# Varying a minibinder against Arabidopsis makorin

The target is the E3 ubiquitin-protein ligase makorin (MKRN) from Arabidopsis thaliana.

Target sequence: MSDRILCKFFVHGSCLKGENCEFSHDSKDPPNNVCTFYQKRICLYGSRCRYDHVRAASNLPLSSDSESLDRSISTTPSRHLQQQGDNNDGDKSSNVYCIHPREYPICSFAAAGDCPRGNQCPHMHGDLCNTCGKKCLHPFRPEEREEHTKECEKKQKHIEALKQSQDIECSVCLDRILSKATPGERKFGLLTECDHPFCIQCIRNWRSSAPVSGMDVNSTLRACPICRKLSYFVVPSVVWYSSPEEKKEIIDIYKAKLRSIDCKHFNFGNGNCPFGASCFYKHAYSDGHLEEVVLRHLGSQEGETVITDSIRLSEFLGGLQIF

Starting binder: SKVKIVVTVEGDPEELKRIAHSLRVLARKDKLKVEVTIETDGTTITVKVEGSPQEVEWFRMVLELYAKTYGAQVTVVEIEVE

Every structure and binding outcome described here comes from computation, and none has been measured in an experiment.

## Helix 2 and the target's Val172

What does Y66M do to the starting binder, our first parent sequence? Tyr66, on the binder's second helix, rests against the target's Val172.

Result: Predicted affinity is about the same, and the parent sequence stays. Met66 only grazes Val172, and binder Lys68 loses its contacts with target Asn205 and Ser208. New contacts elsewhere, with target Leu174, Val212 and Ile226, may compensate.

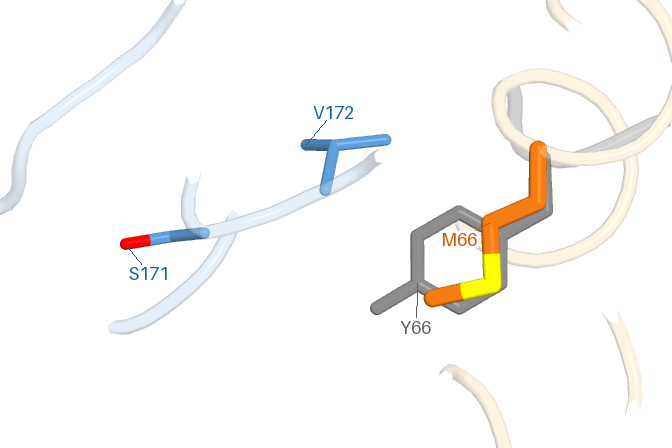
Y66M beside target Ser171 and Val172, with the old side chain in gray, the new one in orange and target residues in blue. Only one of the repeated predictions is pictured each time, with dashes for its possible hydrogen bonds; the discussion ignores those that don't recur across predictions.

How does Y66W fare, with a larger ring replacing the tyrosine against target Val172?

Result: Predicted affinity is probably lower, so the change is dropped. The variant cannot be placed reliably on the target, though tryptophan may simply be too bulky here.

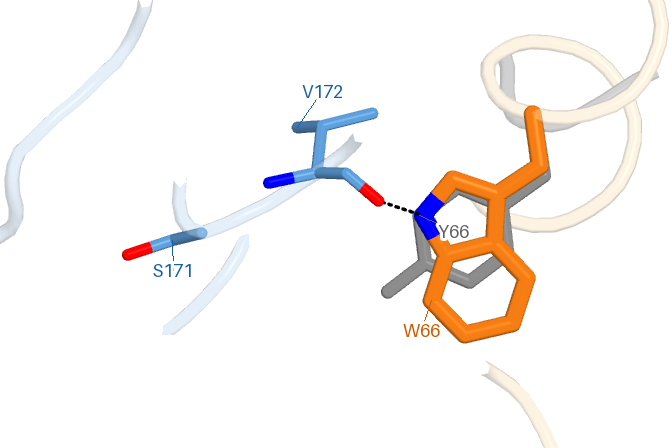
Y66W near target Ser171 and Val172.

What about Y66I, which swaps that same Val172 contact residue for a compact, branched one?

Result: Predicted affinity is higher, and this variant becomes the parent sequence. Like methionine, Ile66 hardly reaches target Val172, and binder Lys68 gives up the same interactions. The contacts do not explain why isoleucine does better.

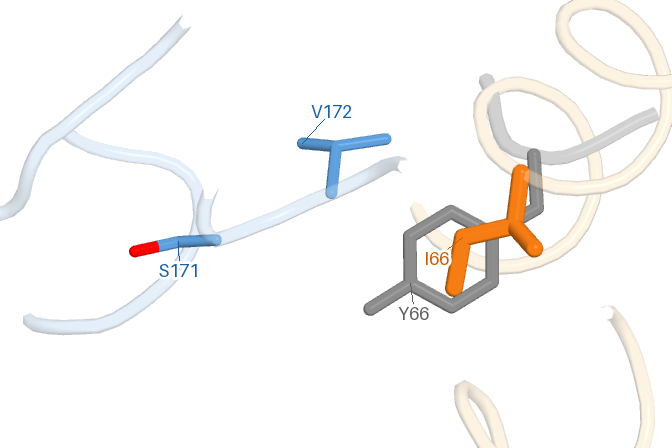
Y66I near target Ser171 and Val172.

## The face toward the target's Trp206

What happens with D30A + L65V? Binder Asp30, on helix 1, has no consistent partner, while Leu65, on helix 2, lies against target Val172, Asn205 and Trp206.

Result: The pair gives far lower predicted affinity and no dependable model of the complex, so it is discarded. The shorter valine plausibly cannot fill leucine's place, although neither change is tested alone.

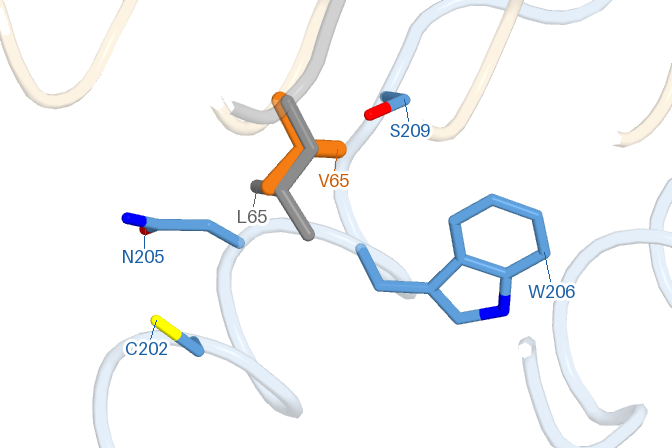
L65V with target Cys202, Asn205, Trp206 and Ser209, the old binder overlaid on the new pose.

Where does W58Q + I66M + K68N lead? Binder Trp58 contacts target Trp206, Thr220, Ala223, Pro225 and Arg228, and hydrogen-bonds to the Pro225 backbone. Further along helix 2, Ile66 and Lys68 merely brush target Val172 and Asn205, respectively.

Result: Predicted affinity is far lower, and the parent sequence stands. The binder's placement is uncertain. Losing tryptophan's broad ring is the likeliest cause, but the other changes may contribute.

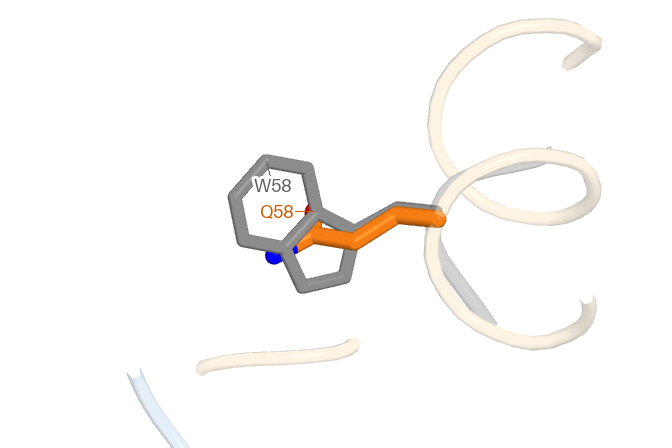
W58Q with the old binder overlaid on the new pose and no target residue near enough to draw.

## Around the rim of the interface

What is the effect of H21R + D30L + T69K? On binder helix 1, His21 touches target Leu174 and Asp30 lacks a regular contact. Thr69, on helix 2, meets target Cys173 and Cys202.

Result: With predicted affinity essentially unchanged, none of these is kept. Arg21 adds a salt bridge to target Glu169, Lys69 forms one to Asp175, and Leu30 reaches Ile226. However, Lys69 also sits near the target's like-charged Lys180, and binder Glu55 loses its salt bridge to target Arg228. The gains and costs may cancel.

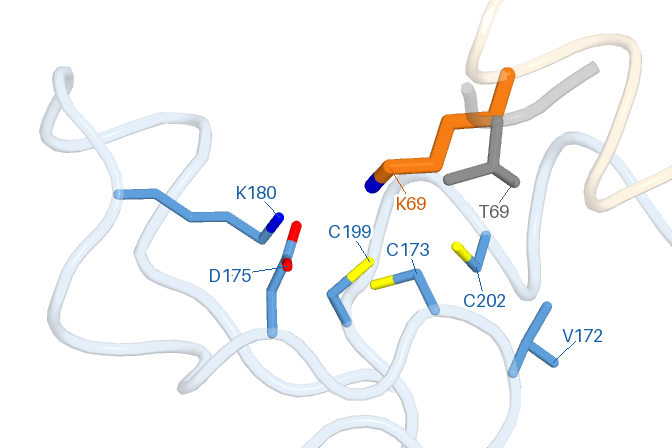
T69K among target Val172, Cys173, Asp175, Lys180, Cys199 and Cys202.

How does the binder respond to D30A + K31M + E57Y, which replaces three charged residues? Asp30 has no settled partner, Lys31 in the adjoining loop touches target Cys227, and Glu57 on helix 2 lies against target Val212 and Met215.

Result: This variant has higher predicted affinity, and all three changes enter the parent sequence. Tyr57 sits on target Val212, Ala30 skims Ile226, and the Met31 backbone hydrogen-bonds to Arg228. Binder Leu32 and Met61 gain contacts, while Arg18 loses its salt bridge to target Asp175. Tyrosine may suit its nonpolar neighbours better than glutamate does, but the credit belongs to the set.

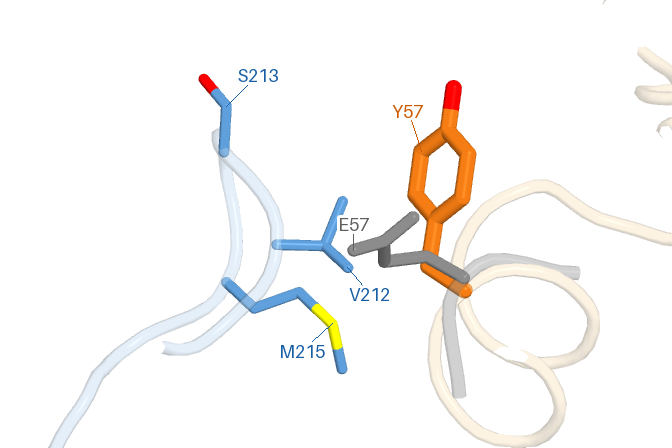
E57Y beside target Val212, Ser213 and Met215.

## Position 62 and the loop after helix 1

What follows from V62S? Binder Val62, in the middle of helix 2, nestles against target Trp206 and Pro225.

Result: Predicted affinity is far lower, so valine stays. No trustworthy pose emerges, but a small polar serine would probably leave this hydrophobic surface poorly covered.

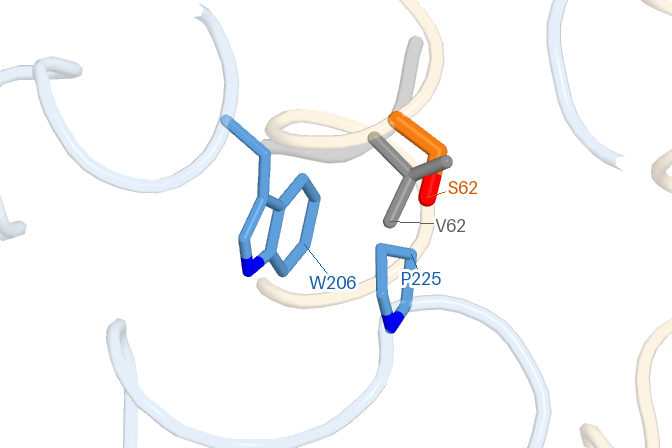
V62S with target Trp206 and Pro225.

And V62H, which offers those same target residues a ring in place of valine?

Result: This variant is also set aside, with far lower predicted affinity and an uncertain pose. Histidine's polarity and rigid shape may both fit badly here.

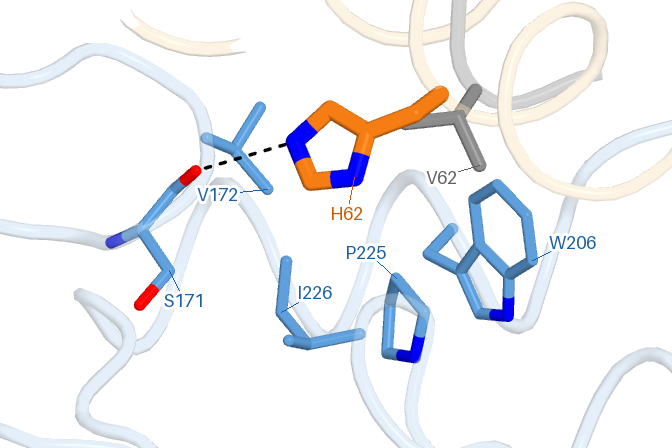
V62H with target Ser171, Val172, Trp206, Pro225 and Ile226.

What does M31Y do in the binder's loop? Met31 engages the target through a backbone hydrogen bond to Arg228.

Result: Predicted affinity holds level, and Met31 remains. Tyr31 keeps that bond and adds contacts with target His196, Ile226 and Cys227, while binder Leu32 parts from Arg228. Extra side-chain contact here seems to bring little net benefit.

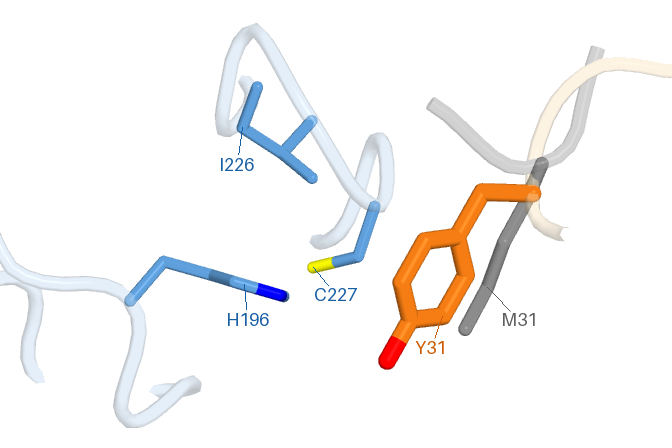
M31Y beside target His196, Ile226 and Cys227.

How does V62L compare, lengthening the binder side chain that meets target Trp206 and Pro225?

Result: Leucine gives higher predicted affinity and joins the parent sequence. It touches the same target residues as valine, though binder Met61 loses contact with target Val212. Leucine probably fills the space more snugly while staying nonpolar, unlike serine or histidine.

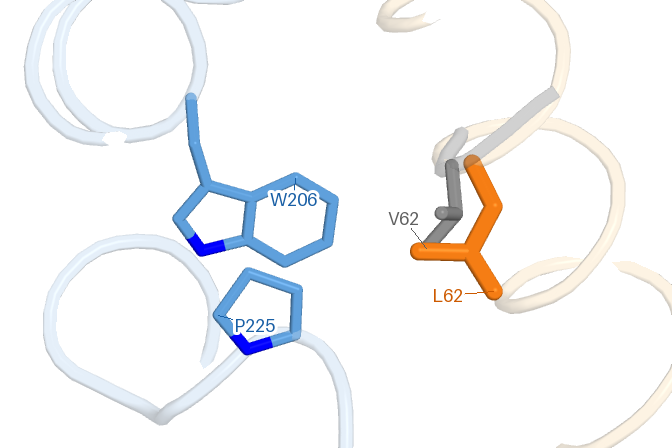
V62L with target Trp206 and Pro225.

## Helix 1 and the loop around the target's Ser171

What comes of L26V + A30V + I66F? All three binder residues make only glancing contact with the target: Leu26 with Ser171 and Ile226, Ala30 with Ile226, and Ile66 with Val172.

Result: Predicted affinity ends up far lower, and the parent sequence is retained. Val26 stays marginal, while Val30 and Phe66 make fuller contact with their partners. Yet binder Trp58 and Met61 both lose target Met215, and the salt bridge from binder Glu55 to target Arg228 breaks. Added bulk may shift helix 2, though no single change can be blamed.

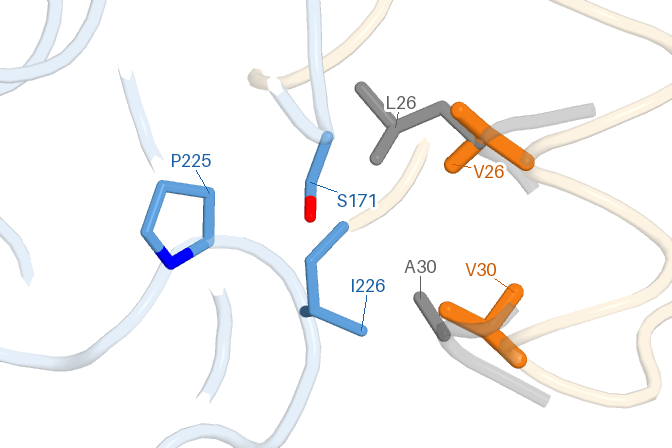
L26V + A30V near target Ser171, Pro225 and Ile226.

What happens when V25F enlarges binder Val25, a helix 1 residue leaning on target Leu174?

Result: There is no appreciable shift in predicted affinity, so Val25 stays. Phe25 meets the same leucine, and binder Ser22 gains a hydrogen bond to the target's Val172 backbone. Valine appears to be large enough for this contact.

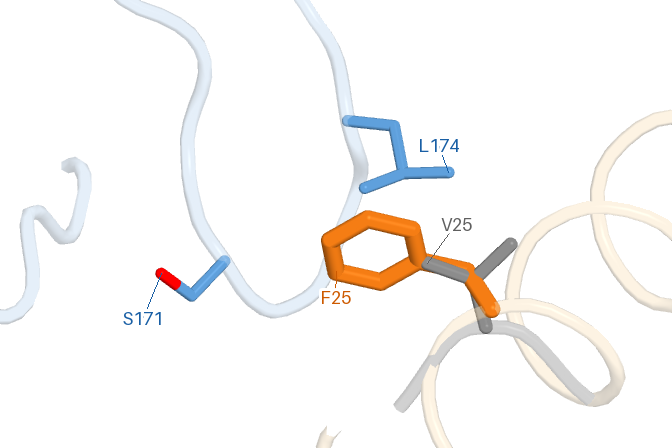
V25F beside target Ser171 and Leu174.

How does L26T turn out, placing a hydroxyl where binder Leu26 lightly touches target Ser171 and Ile226?

Result: Predicted affinity is comparable, and the change is not carried forward. Thr26 and binder Ser22 hydrogen-bond to the target backbone at Ser171 and Val172, respectively, but binder Leu62 loses target Trp206. The new bonds may only repay that loss and the cost of displacing water.

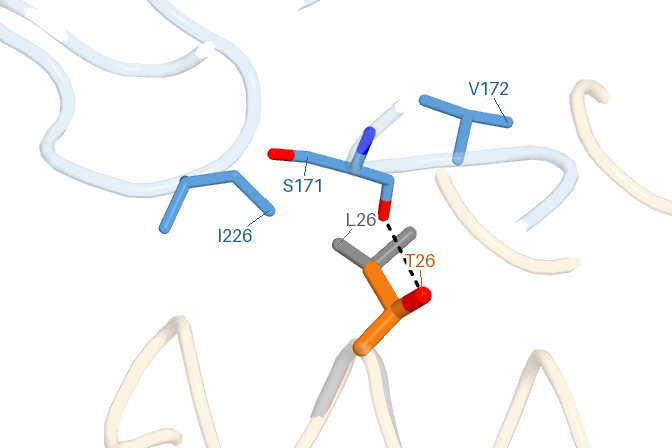
L26T near target Ser171, Val172 and Ile226.

## What this target wants from a binder

The best design overall carries D30A + K31M + E57Y + V62L + Y66I. Its predicted affinity is far higher than the starting binder's, and its interface is modelled with moderate confidence.

Final binder: SKVKIVVTVEGDPEELKRIAHSLRVLARKAMLKVEVTIETDGTTITVKVEGSPQEVYWFRMLLELIAKTYGAQVTVVEIEVE

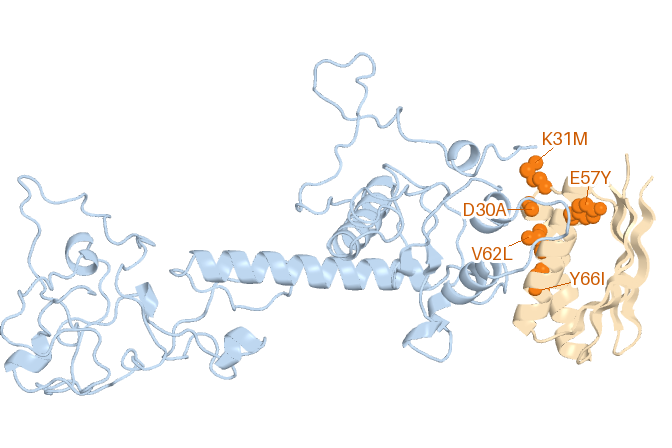
The final complex, with the target in pale blue, the binder in pale orange and side chains that differ from the start as orange spheres.

The predictions favor a hydrophobic face on binder helix 2, where Trp58, Met61, Leu62 and Leu65 gather around target Trp206. The evidence is clearest at position 62, where leucine beats valine and polar serine or histidine fares much worse. Trp58 and Leu65 also look worth preserving, although they are replaced only alongside other changes. At position 66, isoleucine is favored over methionine and the aromatic residues tried.

Around that core, the favored design sets binder Tyr57 against target Val212 and Met215, pairs binder Glu55 with target Arg228, and hydrogen-bonds binder Tyr70 to the target's Cys173 backbone. Uncharged residues at binder positions 30, 31 and 57 help as a group, and valine at 25 suffices against target Leu174.

The predictions argue against shrinking the core side chains or making them polar. They also give little reason to chase extra contacts at the rim, where added salt bridges, hydrogen bonds and larger rings often leave predicted affinity where it was.